The target is an HTH merR-type domain-containing protein from Bacillota.

Target sequence: MSNMIGIDKLSQEIGVTSRTLRHWESQGLFVSQRDSSSGWRMYDEQTVLAIRITAWLRGFDIGIKEIKVVLADMTFRTAHQVMTQYANEMNDHKNECISKEITLKKWLEQSHKYLNEPITAQLLLQLSHVPSLHSNMKHEVTMPMSNQWNYYPSSIKFVTLPPMRMASHVVVSASPEEEAIESLADWLVQAELQGTARLFGKNEEPLPEFESNVYDYGYGVYASIPENIDIPSDFTEARFSGGVYAMMESTDDITGSWQLLMEKLNEHPDYEPDSEARFCLEEHIRNDNPAGSSNAYWLQLFEPVRKRIK

Starting minibinder sequence: MIDYDDLSEEGRRKAEAILSAPDPEAARSRLLNPGYVAGLSPRELAYLFRLADEQIAIAEEER

Co-folded model of the target and the binder:
């Protein structure tokens, strides 16, 4: 029964610091035992295995949340699924960087004749169309196979959304999200904007009233569009001012995902919610490989934020 | 049927914000923001919408 190892010896064997081991434990990846006489952290064989798996996956910069998924069943099937998803995300990021580089080079070519000019709103608008010419189509991020695991994305990212001109469509029905998205998406294809437009959703009136068996509710979908595009009479122009948002990927439990986002944000030292002043947004991201997914779209949640006053 | 005394502390703060809002339409619109209302029960949210509708009606009569 001498299968316990102390934190200092394990740290040396694995090649991570004792501080790192304490941090991983604080994140819920495993639990140490304490030596009853000394109080030192001790690890049994099962815990050492969990730590070795953690170190292995962290070597690829795989996040804590994904490591927890692997540790929940400790199978190569689950590890393979997590690592495959991560590899696909890395490849998408690589392709996005290549696309951004191409766009930047063309912007540099187009802007060369204005080197001695101040940046003005007119010139900025003239040059802003260059990114749309190099469609930054989101390749499908491989969605987790629904048959083997269920996990929440828990990472909050802070992003700055630009000011955007939008074509909007508001639907009131039992399924207004799908109806609004389908209507706008058809038009975006006809206008050749499907590769550059971002689709944002926003709650609209009315709310459903379940106690009165009223299930129709309002939802608006807003597609970002260039300044020089005519908006059909079926849609309405809107303008989003942009700003800083806390962003988090939603699961199918959208209400639970909003609650988790707000719980994490309320604990954040630098940012606080700003949804009393600015609208919350939901970005709908098309799944371009429908044969490999159960959902046509997946969702990113955007809570507006402001910097805390310290 | 929920009333003011049944509201959570957060629900009461939001009710007071509606009652004191200079623009009752804007106060009502905030209730559509899922981040703003994430800590409220559905019954609390229904109460706050009714309260905002009453404030809008009062403001329209005073014009």
């Amino acid at each position: 029964m001498s299968n316990m190892i102390g934190i200092d010896k394990l740290s040396q064997e694995i090649g991570v610091t004792s501080r790192t081991l304490r941090h991983w434990e604080s994140q819920g990846l495993f639990v140490s035992q304490r030596d009853s006489s000394s109080g030192w952290r001790m690890y049994d064989e099962q815990t050492v295995l969990a730590i070795r798996i953690t170190a292995w996956l962290r070597g690829f910069d795989i996040g804590i949340k994904e490591i927890k998924v692997v540790l929940a069943d400790m199978t190569f099937r689950t590890a393979h699924q997590v690592m495959t998803q991560y590899a696909n995300e890395m490849n998408d990021h690589k392709n996005e960087c290549i696309s951004k580089e191409i766009t930047l080079k063309k912007w540099l070519e187009q802007s060369h004749k204005y080197l001695n000019e101040p940046i003005t709103a007119q010139l900025l608008l003239q040059l802003s169309h260059v990114p749309s010419l190099h469609s930054n189509m989101k390749h499908e991020v491989t969605m987790p196979m629904s048959n083997q695991w269920n996990y929440y994305p828990s990472s909050i990212k802070f992003v700055t959304l630009p000011p955007m001109r939008m074509a909007s469509h508001v639907v009131v029905s039992a399924s207004p999200e799908e109806e609004a998205i389908e209507s706008l998406a058809d038009w975006l294809v006809q206008a050749e904007l499907q590769g550059t437009a971002r689709l944002f959703g926003k709650n609209e009136e009315p709310l459903p009233e379940f106690e009165s068996n009223v299930y129709d509710y309002g939802y608006g979908v807003y597609a970002s569009i260039p300044e020089n595009i005519d908006i059909p009479s079926d849609f309405t122009e809107a303008r989003f001012s942009g700003g800083v948002y806390a962003m988090m990927e939603s699961t199918d439990d959208i209400t639970g995902s909003w609650q988790l986002l707000m719980e994490k944000l309320n604990e954040h030292p630098d940012y606080e919610p700003d949804s009393e002043a600015r609208f919350c947004l939901e970005e709908h991201i098309r799944n371009d490989n429908p044969a490999g997914s159960s959902n046509a779209y997946w969702l990113q949640l955007f809570e507006p934020v402001r910097k805390r006053i310290k | 049927m929920i009333d003011y005394d049944d509201l959570s502390e957060e629900g009461r703060r939001k009710a007071e914000a509606i009652l004191s809002a200079p623009d009752p339409e804007a106060a009502r619109s905030r209730l559509l923001n899922p981040g703003y209302v994430a800590g409220l029960s559905p019954r609390e949210l229904a109460y706050l919408f009714r309260l905002a509708d009453e404030q809008i009606a009062i403001a329209e009569e005073e014009r």

All structures and binding effects here are computed rather than measured, and would need experiments to confirm them.

Problem: Predict the direction in which lysine in place of the binder's Asp53 shifts affinity for the target.

Solution: Upward; predicted affinity rises. Asp53, in helix 4, has no lasting contact with the target, whereas lysine forms a salt bridge with target Glu209, and the binder's pose shifts. A longer, positive side chain probably suits this acidic loop. The mutant becomes the current lead.

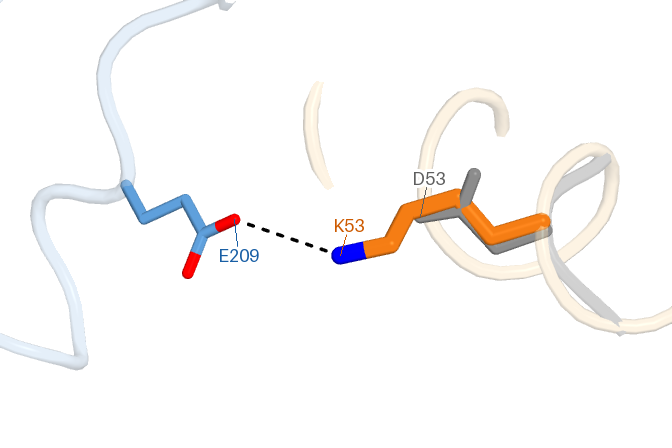
Lysine in place of Asp53 near target Glu209, with the old binder laid onto the new pose, the old side chain gray, the new one orange and the target residue blue. Here and below, any dashes link polar atoms that lie close in one sampled model; the text goes by what most predictions agree on, which may be fewer bonds.

Problem: Does isoleucine in place of the binder's Leu32 compromise recognition of the target?

Solution: Yes, predicted recognition suffers badly. Leu32, in helix 2, hydrogen-bonds through its backbone to target Asn203 and nestles against Asn203, Glu204 and Leu207. With isoleucine, the binder cannot be placed reliably. Both side chains are hydrophobic, but isoleucine branches nearer the backbone, so shape may matter here. Leucine stays.

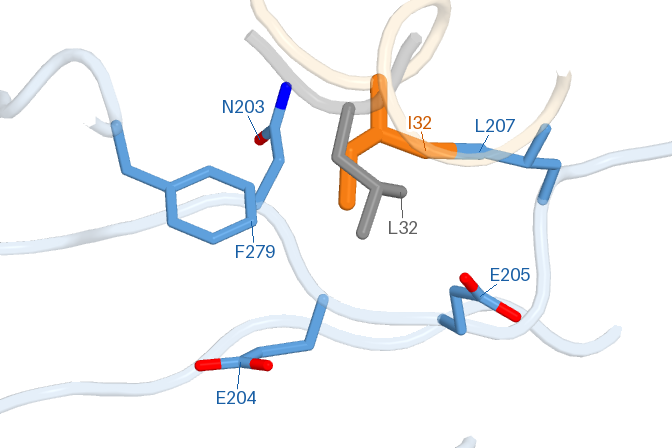
Isoleucine in place of Leu32, with target Asn203, Glu204, Glu205 and Leu207.

Problem: What would you expect from glutamine in place of the binder's Phe49?

Solution: Expect stronger binding, probably. Glutamine rests against target Leu207 as phenylalanine does, and its helix 4 neighbour Arg50 gains a salt bridge with target Glu211. A flexible, polar side chain may sit more comfortably than an aromatic ring beside this charged loop. The current lead now carries Gln49 and Lys53.

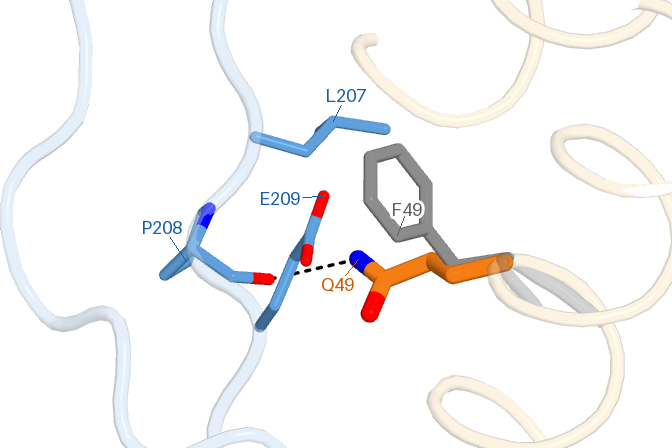
Glutamine in place of Phe49, with target Leu207, Pro208 and Glu209.

Problem: Is a binder with proline in place of Arg28 and histidine in place of Leu32 an upgrade over the current lead?

Solution: No, it is a large predicted downgrade and is set aside. Arg28 only grazes target Leu207, while Leu32 lies against target Asn203, Glu204, Glu205 and Leu207. The mutant has no dependable pose. Proline may strain helix 2, and histidine may fit poorly where leucine sits, but their effects cannot be separated.

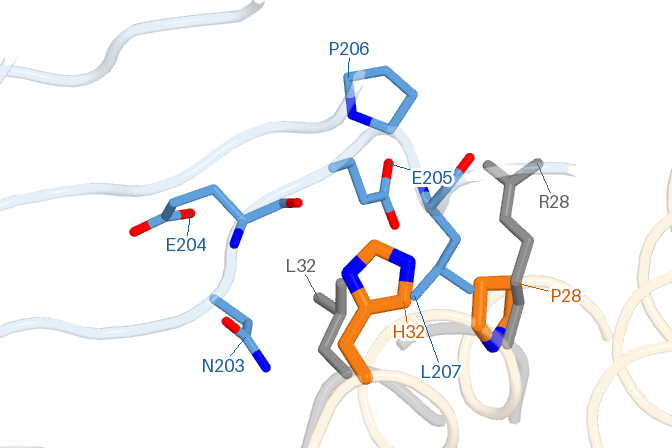
Proline in place of Arg28 and histidine in place of Leu32, overlaid on the earlier pose beside target Asn203 through Leu207.

Problem: Is the mutant with serine in place of Pro34 a poorer binder than the current lead?

Solution: No, it is predicted to be about equivalent. The binder's Pro34, in helix 3, leans on target Trp258 and Cys280. Serine still meets Trp258 and adds a hydrogen bond to target Asn203. However, binder Ser29 loses its hydrogen bond to target Glu205, while target Ser275 loses its packing with binder Asn33 and its bond to the backbone of binder Tyr36. Gains and losses may cancel, and proline stays.

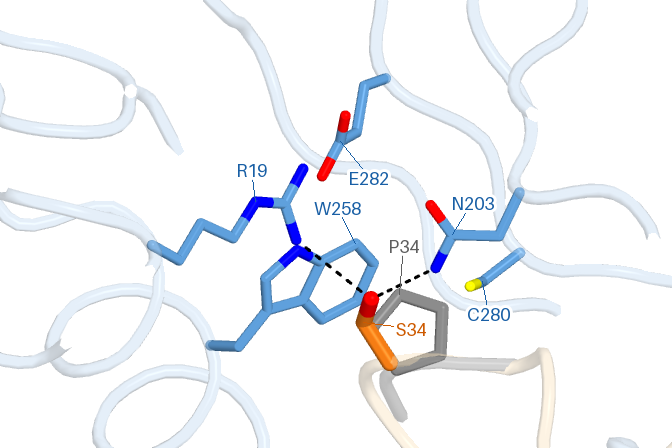
Serine in place of Pro34, with target Asn203, Trp258 and Cys280.

Problem: Is a binder with tyrosine in place of Pro34 expected to keep, gain or lose binding?

Solution: It is expected to lose a great deal. Tyrosine retains proline's contacts with target Trp258 and Cys280, hydrogen-bonds to target Arg19 and Asn203, and touches Glu282. Yet binder Ser29 and Arg30 lose their hydrogen bonds to target Glu205 and Glu276 respectively, and binder Asn33 stops resting on target Ser275. Since little serine is tolerated, the bulky ring probably pushes its neighbours out of position. The current lead stands.

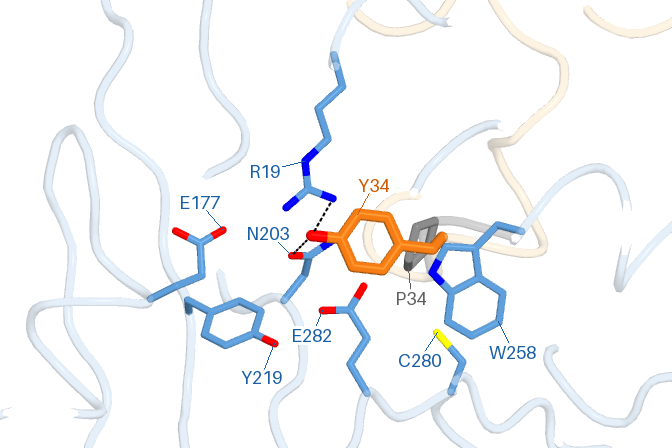
Tyrosine in place of Pro34, with target Arg19, Asn203, Trp258, Cys280 and Glu282.

Problem: Predict how affinity shifts with methionine in place of the binder's Arg30 and phenylalanine in place of its Asn33.

Solution: Sharply downward, by prediction. Arg30, in helix 2, hydrogen-bonds to the backbone of target Glu276. The loop residue Asn33 does likewise with target Ser275 and Cys280, and also touches Phe279. No trustworthy pose emerges for the mutant. Neither new side chain can donate those bonds, which may explain the drop, though neither can be blamed alone. Both are discarded.

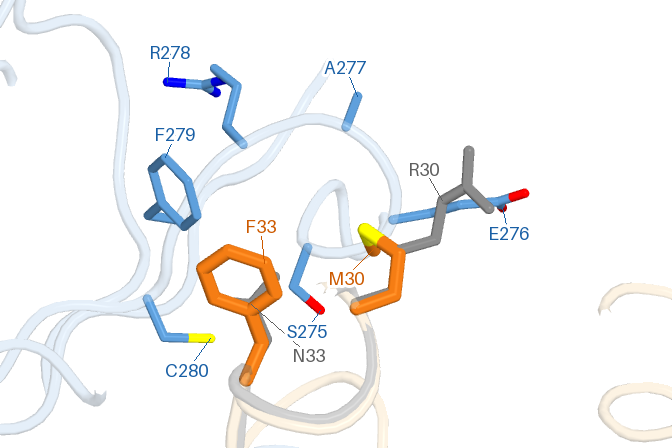
Methionine in place of Arg30 and phenylalanine in place of Asn33, overlaid on the earlier pose beside target Ser275 through Cys280.

Problem: Do asparagine in place of the binder's Arg28 and glutamine in place of its Ala38 compromise recognition?

Solution: Yes, modelled recognition is severely compromised, and the binder's placement becomes uncertain. Arg28 merely brushes target Leu207, while Ala38, in helix 3, tucks against target Gln259 and Met262. Glutamine may be too large for that spot, but the change at position 28 could also contribute. Neither is kept.

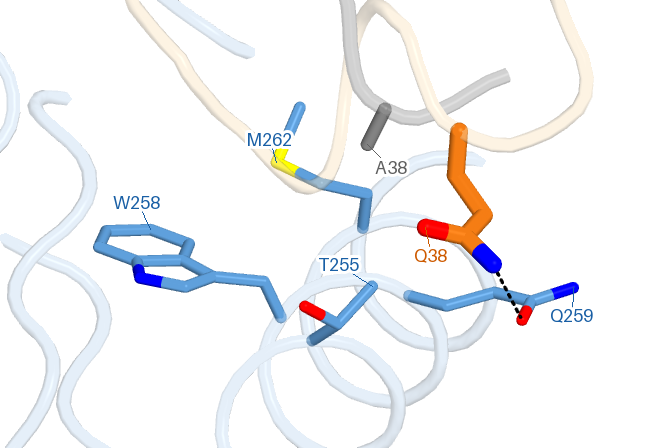
Glutamine in place of Ala38, with target Thr255, Trp258, Gln259 and Met262.

Problem: What would you expect from alanine in place of the binder's Leu32?

Solution: Expect much weaker binding. Leucine covers target Asn203, Glu204, Glu205 and Leu207, whereas the mutant finds no convincing seat. Alanine favors helices, but its methyl group is probably too short to span this patch. The current lead is unchanged.

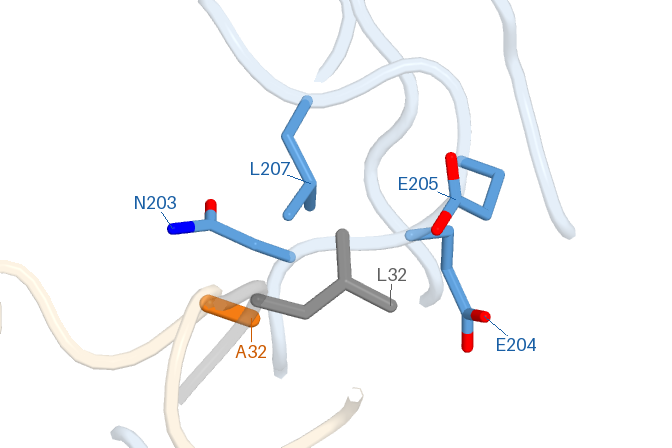
Alanine in place of Leu32, with target Asn203, Glu204, Glu205 and Leu207.

Problem: Is asparagine in place of the binder's Leu32 an upgrade over the current lead?

Solution: No, it is a steep computed downgrade, with a pose too uncertain to assign contacts. Asparagine branches like leucine but is polar. The result suggests that this patch calls for nonpolar packing, even though it includes target Glu204 and Glu205. Leucine remains.

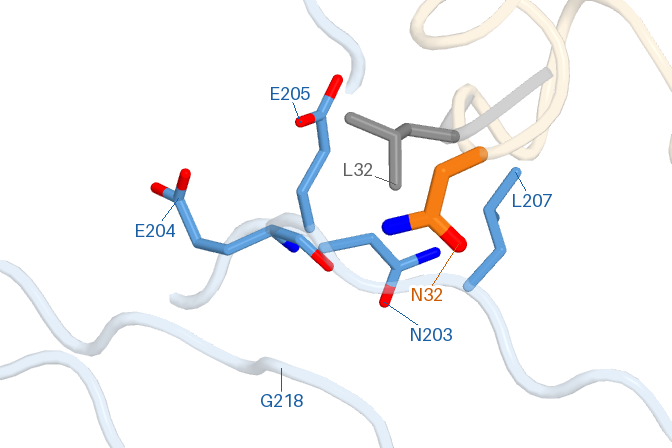
Asparagine in place of Leu32, overlaid on the earlier pose beside target Asn203, Glu204, Glu205 and Leu207.

Problem: Is the mutant with arginine in place of Leu32 a poorer binder than the current lead?

Solution: Yes, it is predicted to be far poorer and is dropped. A positive charge could in principle pair with target Glu204 or Glu205, both of which leucine touches, but no reliable pose results. Opposite charge apparently cannot replace leucine's fit.

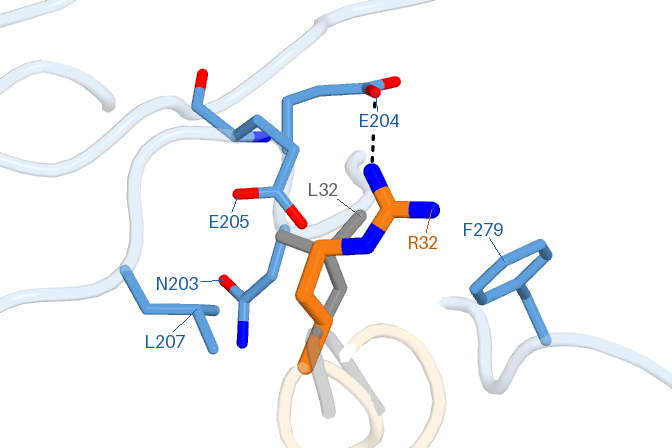
Arginine in place of Leu32, with target Asn203, Glu204, Glu205 and Leu207.

Problem: Is a binder with histidine in place of Pro42 expected to keep, gain or lose binding?

Solution: It is expected to keep it. Neither residue at this helix 4 position holds a contact with the target, which probably explains why little changes. The current lead retains proline.

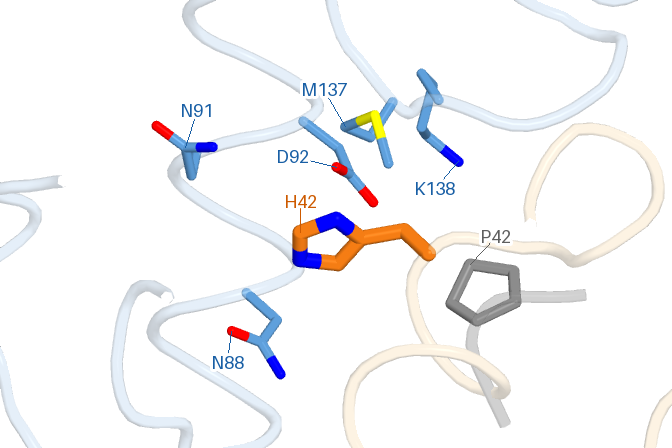
Histidine in place of Pro42, with target Asn88, Asn91, Asp92, Met137 and Lys138.

Problem: Predict how affinity shifts with glutamate in place of the binder's Asp5 and leucine in place of its Gly39.

Solution: Upward; computed affinity rises. Both positions lie in loops, and position 5 has no persistent target contact before or after. Gly39 has none either, but leucine reaches target Met262. This hydrophobic pairing is a plausible source of the gain, although neither substitution is tested alone. Both join the current lead.

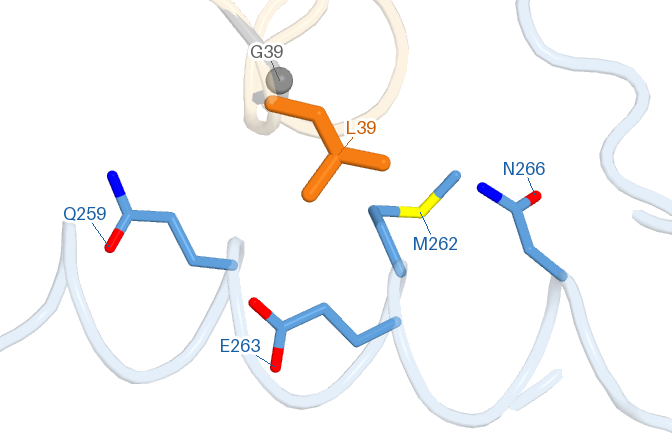
Leucine in place of Gly39, with target Gln259, Met262, Glu263 and Asn266.

Problem: Does arginine in place of the binder's Glu61 compromise recognition?

Solution: No, predicted recognition is essentially unaffected. Neither side chain, late in helix 4, engages the target, so reversing a charge seems to do little without a partner in reach. Glutamate stays.

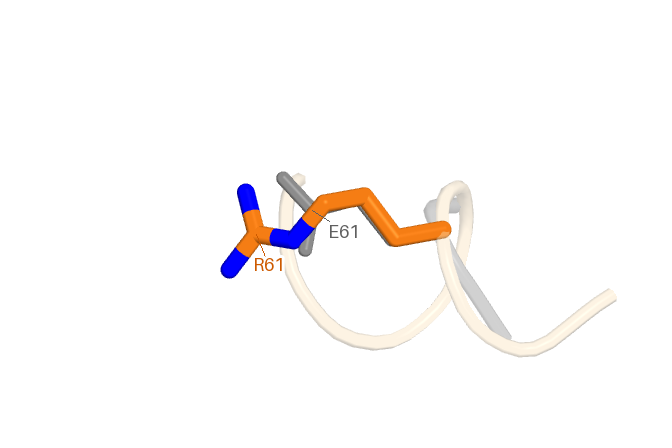
Arginine in place of Glu61, with no target residue close enough to draw.

Problem: What would you expect from phenylalanine in place of the binder's Tyr47?

Solution: Expect roughly unchanged binding. Neither ring at this helix 4 position makes a sustained target contact, so removing the hydroxyl probably costs the interface nothing. The current lead keeps tyrosine.

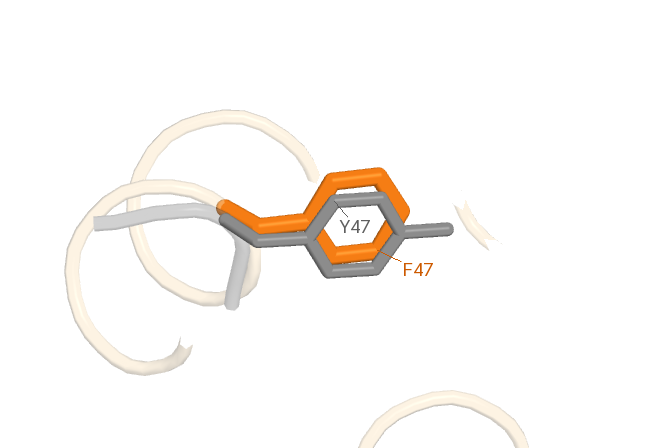
Phenylalanine in place of Tyr47, with no target residue close enough to draw.

The best design overall has glutamate in place of Asp5, leucine in place of Gly39, glutamine in place of Phe49 and lysine in place of Asp53. It is predicted to bind far better than the starting design, and its interface is modelled with confidence.

Final sequence: MIDYEDLSEEGRRKAEAILSAPDPEAARSRLLNPGYVALLSPRELAYLQRLAKEQIAIAEEER

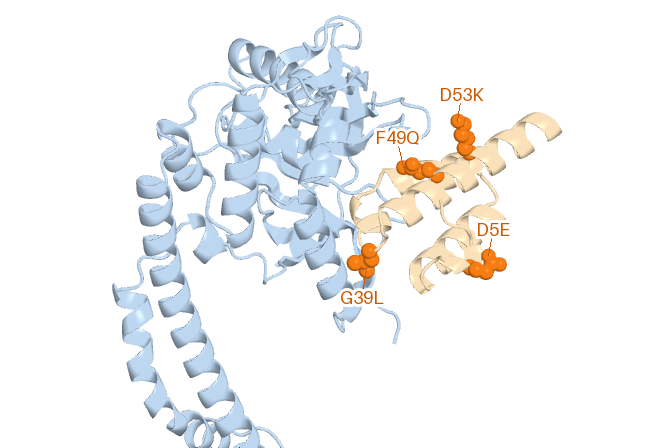
The whole final complex, with the target pale blue, the binder pale orange and side chains that differ from the start as orange spheres.

For this target, the predictions favor leucine at binder position 32, against target Asn203, Glu204, Glu205 and Leu207. They also favor keeping the hydrogen-bond donors Arg30 and Asn33, which reach the target's backbone at Ser275, Glu276 and Cys280. Facing the target helix that bears Trp258 and Met262, the preferred binder has compact residues at 34 and 38 and hydrophobic Leu39, though the evidence for 38 and 39 comes from paired substitutions. Along the acidic loop, it sets polar Gln49 against target Leu207, and positive Arg50 and Lys53 against target Glu211 and Glu209 respectively.

The predictions argue against making binder position 32 smaller, polar, charged or differently branched, placing a bulky ring at 34, or turning 30 and 33 hydrophobic together. The substitutions at 42, 47 and 61, which lack lasting target contacts, leave predicted binding about the same.